The site to be covered here mixes two kinds of chemistry. Aromatic side chains on the target's strands and loops offer surfaces that shed water readily, while acidic groups lie close by and are costly to bury without a partner. A binder has to accommodate both. The target is a bacterial protein of the glyoxalase/bleomycin resistance protein/dioxygenase family, and the binder is a 93-residue minibinder. Every structure and outcome below is computed, and none has been confirmed by experiment.

Target sequence: MARVTGIGGVFFKVEDPERTRAWYKQHLGIDAGPYGHTFAWRDPSNPEAEGRTVWNPFPADSTYFDPTKSRYMINYIVDDLHGLLAQLRAAGVQVDDKVEEHEYGKFGWAVDVDGNRMELWEPPAKLPEGVD

Starting binder: GEEKAAEAAEEAYRRMREALRAEGGDDEENEKAAEYIAKLFRREIRKVMREFDDDDDKEKYREEVQTIAIRILWLAQQRFGFDLNAFDVVEDR

A model of the two together, with the target as the first chain:
């Protein structure tokens, strides 16, 4: 059974991302660049590996969350994207027809019961030989 | 055109390689991962810049580049453990 194995990202829309990043750095100590801040954590069931969650504000006019009007989107790390999408479709979940497959991973999107879009990311399992 | 795509790709490579070298130190395994990530970023940026005419919507170009950068930084941080929180890639707003 395909499943979510972690939260890969927390994305939210703001009026001025640079202002927001400065505020969070000043008051909460989150020092983010234009592409986010990564929090490291460990899964108790696999404590030798670190998990990573990216926190990043997005511009209010970003289309990355479309078609939802929600001001946030969660990226979930999944173990088998195509398997999970098939499970979701069979269950009647609204699954975006778009699937992106890249060397840096596979991406799919679906809408939850409350109308919030989620991003589903399967990281690449194997990197090319001769990574130098 | 093609020259602009190549120039953007080489700049993307240079900036990513610089950032990853600063974070990875002199560990041989980190150097191999950094080179892979930077080459991947270069290739993806070249593809995007090659697909759009110079006269096409510049906002669309910017959004595509931002998406690629976020995803490759996710890979670098999630898979290889680099800390790229201060990384900034050359982009146009």

Each candidate is built on the baseline, the best design so far, and compared with it. All changes are in the binder, and residues belong to the binder unless marked as the target's.

Problem 1. K39, in helix 2, forms a salt bridge with target D132. L75, in helix 3, rests against target Y104 and P124. Tag the predicted binding of K39R/L75K as better, worse or a tie.

Solution. Far worse. The candidate has no reliable bound structure from which to read contacts. Arginine keeps the charge at 39, so the likelier cause is placing lysine's charge between two rings.

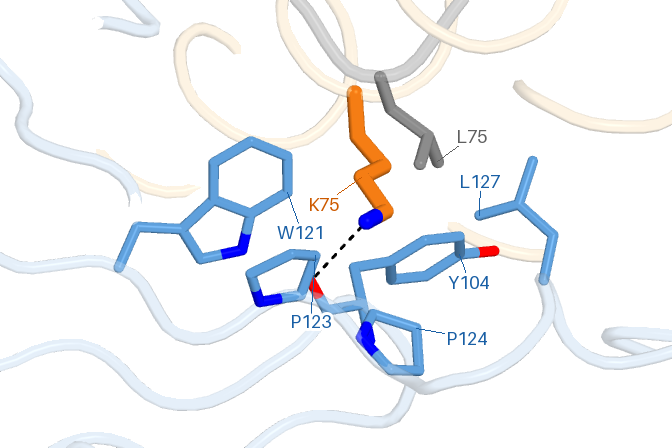
L75K near target Y104, W121 and P124, with the old side chain gray, the new one orange and target residues blue. Only one of the repeated predictions is pictured each time, with dashes for its possible hydrogen bonds; only those that persist from model to model count as bonds in the text.

Problem 2. L75Q/F87R replaces the same leucine along with F87, a loop residue lying against target Y35. What consequence is predicted for binding?

Solution. It becomes much weaker, and the binder's placement is uncertain. Both changes trade a hydrophobic contact for a group that prefers water, so either could be responsible.

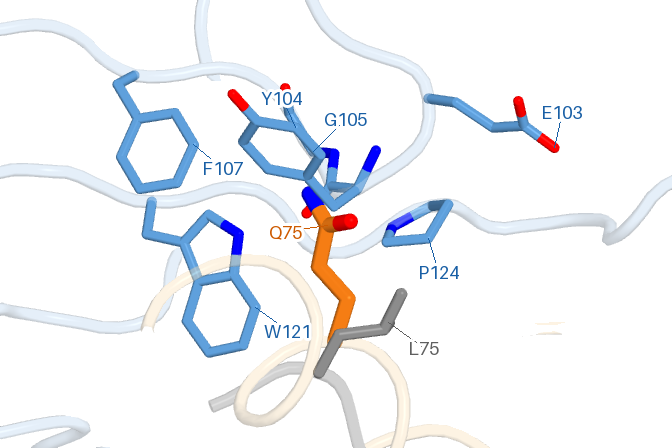
L75Q near target Y104, W121 and P124, with the candidate laid onto the baseline's pose.

Problem 3. R43, in helix 2, pairs with target E103, and L73, in helix 3, touches target Y35. Up, down or flat: where does R43Y/L73D send predicted binding?

Solution. Sharply down, with no dependable pose. Tyrosine cannot form a salt bridge, and aspartate brings a charge to an aromatic surface. Both plausibly hurt.

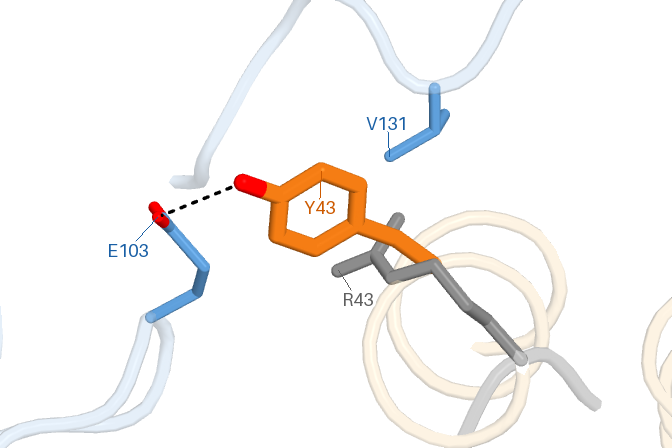
R43Y beside target E103 and V131.

Problem 4. E63 hydrogen-bonds to target T63, and F80, at the end of helix 3, leans on target L127. You need predicted binding at least as good as the baseline's. Does E63R/F80S clear that bar?

Solution. No, it falls short, and its position on the target is unresolved. Serine probably offers too little surface to replace the ring, though the charge reversal at 63 may also matter.

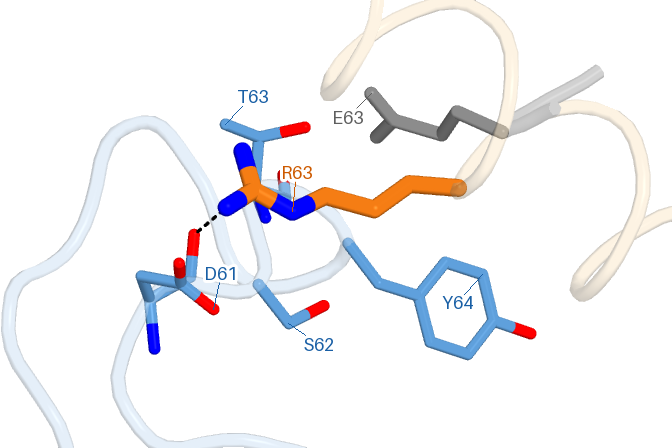
E63R beside target D61, S62, T63 and Y64.

Problem 5. E31, in helix 2, has no lasting target contact, while L75 meets target Y104 and P124. Is E31D/L75P predicted to bind more strongly or more weakly than the baseline?

Solution. More weakly, without a trustworthy pose. Proline is the main suspect, since it removes leucine's reach and breaks a backbone hydrogen bond within the helix.

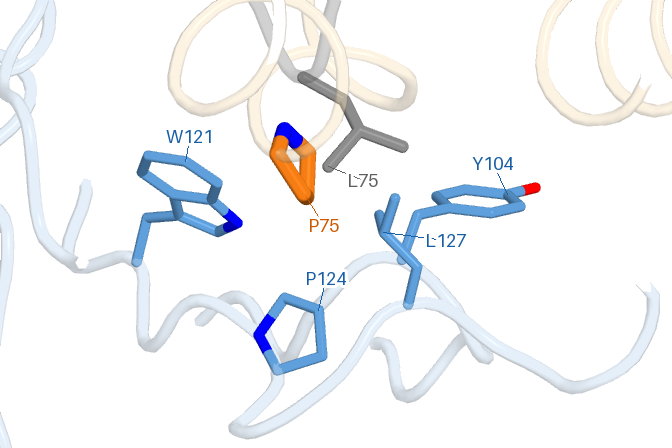
L75P near target Y104, W121, P124 and L127.

Problem 6. R79 hydrogen-bonds to the backbone of target P124 and touches target L127. The backbone of G81, in the following loop, bonds to target R52. Is R79K/G81A predicted to be better, worse or a tie?

Solution. About a tie, so the baseline stays. K79 still touches target L127, but A81 only grazes target R52, and both hydrogen bonds disappear. Q66 gains one to the backbone of target P34, which may compensate.

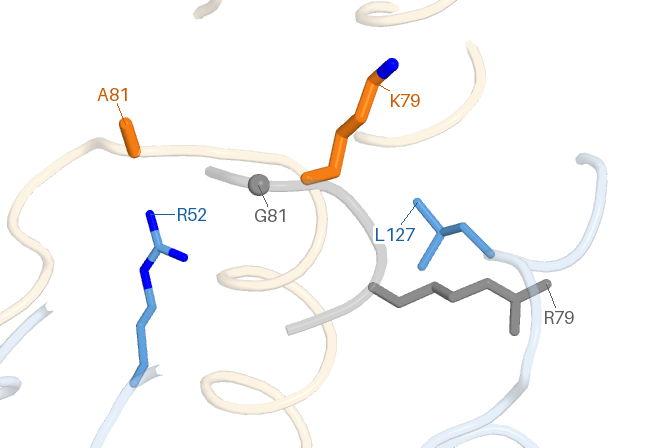
R79K/G81A near target R52 and L127, with the old binder laid onto the new pose.

Problem 7. In helix 3, R71 forms a salt bridge with target E100 and lies against target Y104 and F107. I72 also touches target Y104. What is R71V/I72V expected to do to binding?

Solution. It weakens greatly, and no clear pose emerges. Valine has neither arginine's charge nor its length, and two valines in a row may also destabilize the helix.

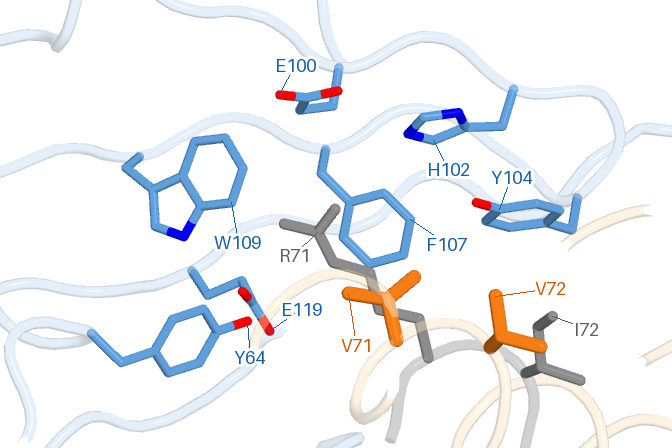
R71V/I72V near target E100, Y104, F107 and E119.

Problem 8. In helix 2, K32 touches target V131, while E35 makes no regular target contact. Does K32V/E35L move predicted binding up, down or not at all?

Solution. Down, with the bound arrangement in doubt. A shorter side chain may miss target V131, but the sparse contacts here do not settle the cause.

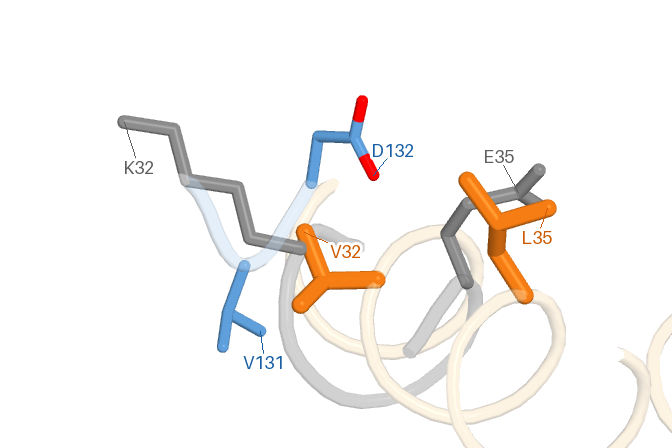
K32V/E35L near target V131 and D132, with the candidate laid onto the baseline's pose.

Problem 9. L40, in helix 2, sits against target E103, and F87 against target Y35. Does L40K/F87R at least match the baseline's predicted binding?

Solution. No, it is worse, and it cannot be placed with confidence. A lysine near a glutamate looks attractive, but any gain may be outweighed by losing two hydrophobic side chains. F87R has now appeared in two weaker candidates, though never alone.

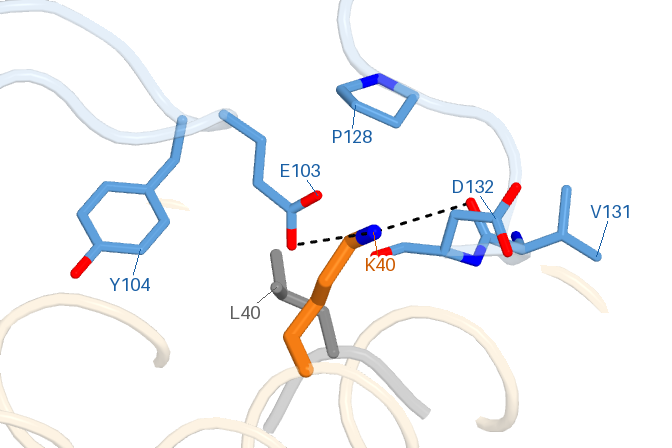
L40K near target E103, Y104 and V131.

Problem 10. Neither A33 nor E35, both in helix 2, touches the target consistently. Is A33L/E35P a stronger or weaker predicted binder?

Solution. Weaker, with no reliable pose. Lost contacts cannot explain this. Proline may distort the helix that presents Y36 and R43, or leucine may crowd the binder's own fold.

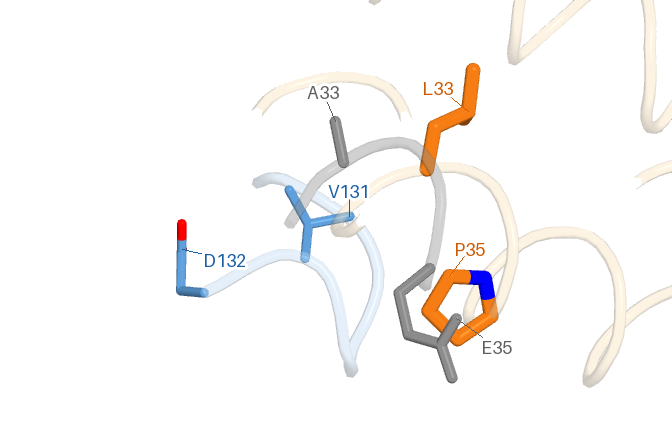
A33L/E35P near target V131 and D132.

Problem 11. K39M/L75R alters the partner of target D132 and the leucine against target Y104 and P124. Tag its predicted binding as better, worse or a tie.

Solution. Far worse, and its placement is uncertain. Methionine gives up the salt bridge. Lysine, glutamine and arginine at 75 have all accompanied large losses, suggesting that this spot needs a nonpolar side chain.

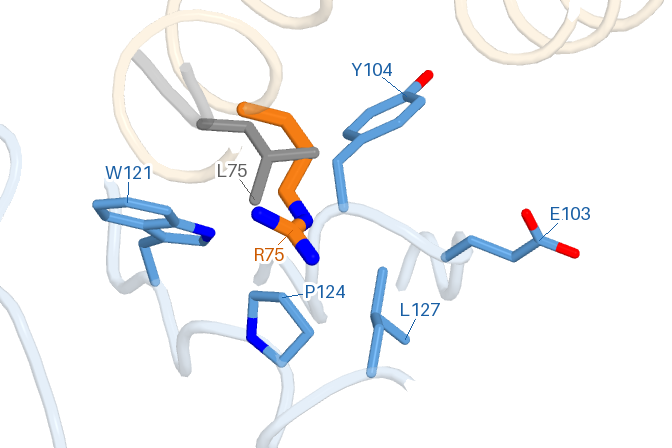
L75R near target Y104, W121 and P124.

Problem 12. E59, in helix 3, has no stable target contact, and F80 rests on target L127. What consequence does E59K/F80Y have for predicted binding?

Solution. It becomes much stronger, and both changes enter the baseline. Y80 lies against target K126 and hydrogen-bonds to the backbone of target L127. Nearby, R79 shifts its packing from target L127 to target P123. Tyrosine probably helps by keeping the ring and adding a polar anchor. K59 makes no steady contact, but its charge may suit the acidic target, so the credit cannot be divided.

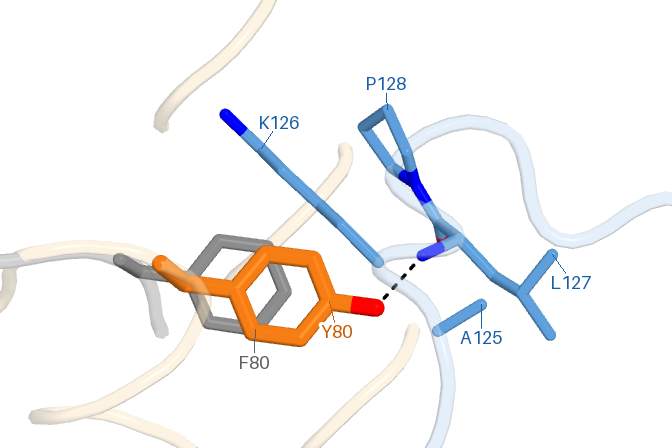
F80Y beside target A125, K126, L127 and P128.

Problem 13. W74, in helix 3, nestles among target F11, V54, Y64, F107 and W121, next to L75 on target Y104 and P124. Up, down or flat: how does W74M/L75W affect predicted binding?

Solution. Down. M74 keeps target V54 and W121 and reaches target G8 and N75, but loses the other three rings. W75 retains leucine's partners and adds target W121. That extra contact apparently cannot replace a broad indole in the aromatic pocket.

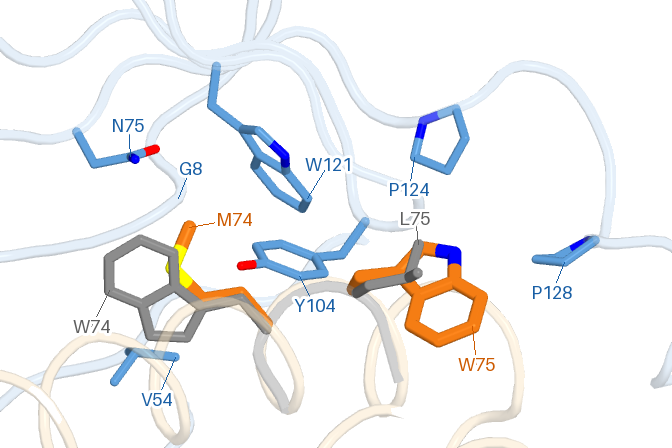
W74M/L75W among target G8, V54, N75, Y104, W121 and P124.

Problem 14. Q77, in helix 3, hydrogen-bonds to target T38 and, through its backbone, to target R52. R79 touches target P123 and bonds to the backbone of target P124. Is Q77M/R79H predicted to be at least as good as the baseline?

Solution. No, it falls far short. M77 touches target T38 and R52 without either hydrogen bond, and Q78 loses its bond to the backbone of target R52. H79 keeps the bond to target P124. Since lysine was tolerated at 79, the lost bonds around 77 are a likely cause, though losing the charge at 79 could contribute.

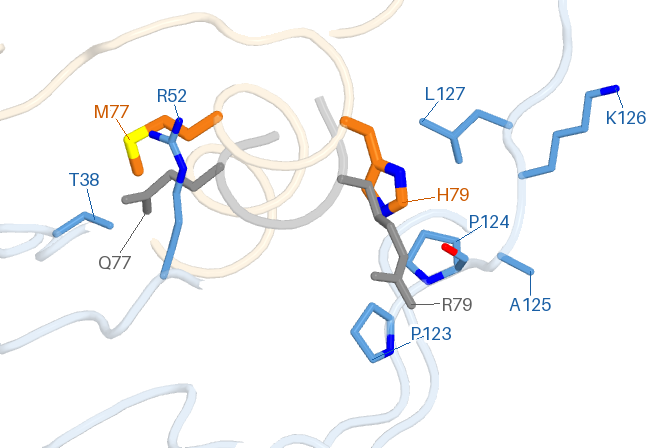
Q77M/R79H near target T38, R52, P123, P124 and L127.

Problem 15. In this baseline, R71 pairs with both target E100 and E119 while touching target Y104 and F107. Loop residue N85 contacts target H37 and bonds to the backbone of target T38. Is R71S/N85S expected to bind more strongly or more weakly?

Solution. Much more weakly, with no dependable pose. Serine at 71 presumably leaves both carboxylates unpaired, and shortening 85 may cost another hydrogen bond.

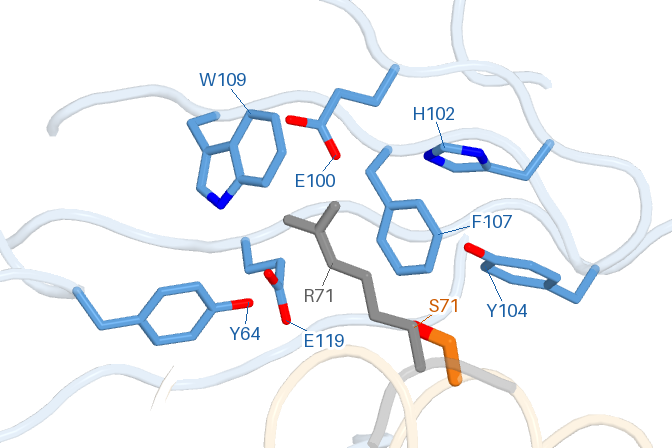
R71S near target E100, Y104, F107 and E119.

Problem 16. R71H/V89I replaces that same arginine and V89, a loop residue that touches target Y35 and bonds to it through the backbone. Is the prediction better, worse or a tie?

Solution. Far worse. H71 still meets target Y104 and F107 and hydrogen-bonds to target Y64, but both salt bridges vanish, and I89 scarcely reaches target Y35. Together with the valine and serine candidates, this suggests that 71 needs a long, positive side chain.

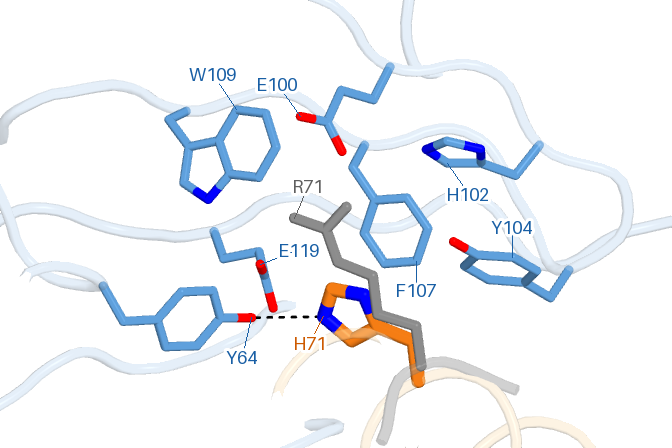
H71 replacing R71 near target Y64, E100, Y104, F107 and E119.

Problem 17. Neither G24, in helix 1, nor Q66, in helix 3, holds a steady target contact in this baseline. What is G24A/Q66Y predicted to do to binding?

Solution. It becomes stronger, and both changes are kept. Y66 lies against target Y35 and hydrogen-bonds to target N56 and the backbone of target P34, while E63 gains a bond to target S62. These contacts probably explain the gain, although A24, still off the interface, may steady its helix.

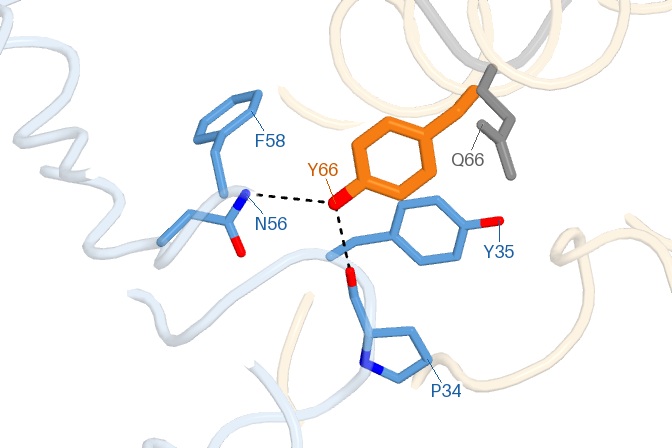
Q66Y beside target P34, Y35, N56 and F58.

The best design overall carries G24A/E59K/Q66Y/F80Y. It is predicted to bind far better than the start, with a confidently modelled interface in which K59 now pairs with target D61.

Final binder: GEEKAAEAAEEAYRRMREALRAEAGDDEENEKAAEYIAKLFRREIRKVMREFDDDDDKKKYREEVYTIAIRILWLAQQRYGFDLNAFDVVEDR

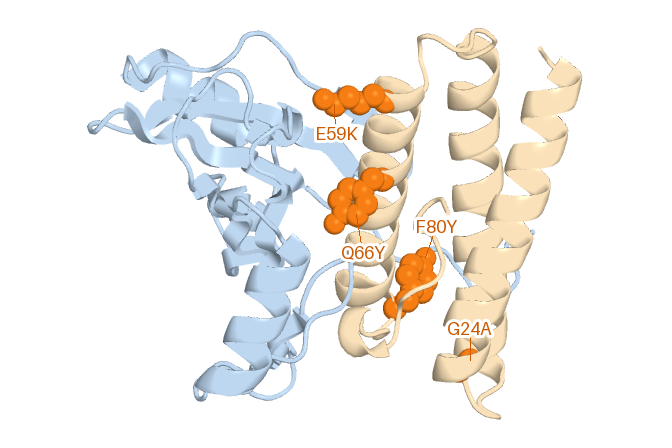
The final complex, with the target pale blue, the binder pale orange and the side chains that differ from the start as orange spheres.

The predictions favor an interface carried by helix 3, with the caveat that every change was tested in a pair. At its center, they favor arginine at 71 for target E100 and E119, tryptophan at 74 for the aromatic pocket, and leucine at 75 against target Y104 and P124. Around these, they favor glutamine at 77 for target T38, a hydrophobic side chain at 73 for target Y35, and tyrosines at 66 and 80, where a ring can both pack and hydrogen-bond. Helix 2 adds R43 for target E103. The changes to avoid are polar or charged groups at the hydrophobic contacts, shorter or neutral replacements for R71, loss of the hydrogen bonds around 77, and proline within the helices.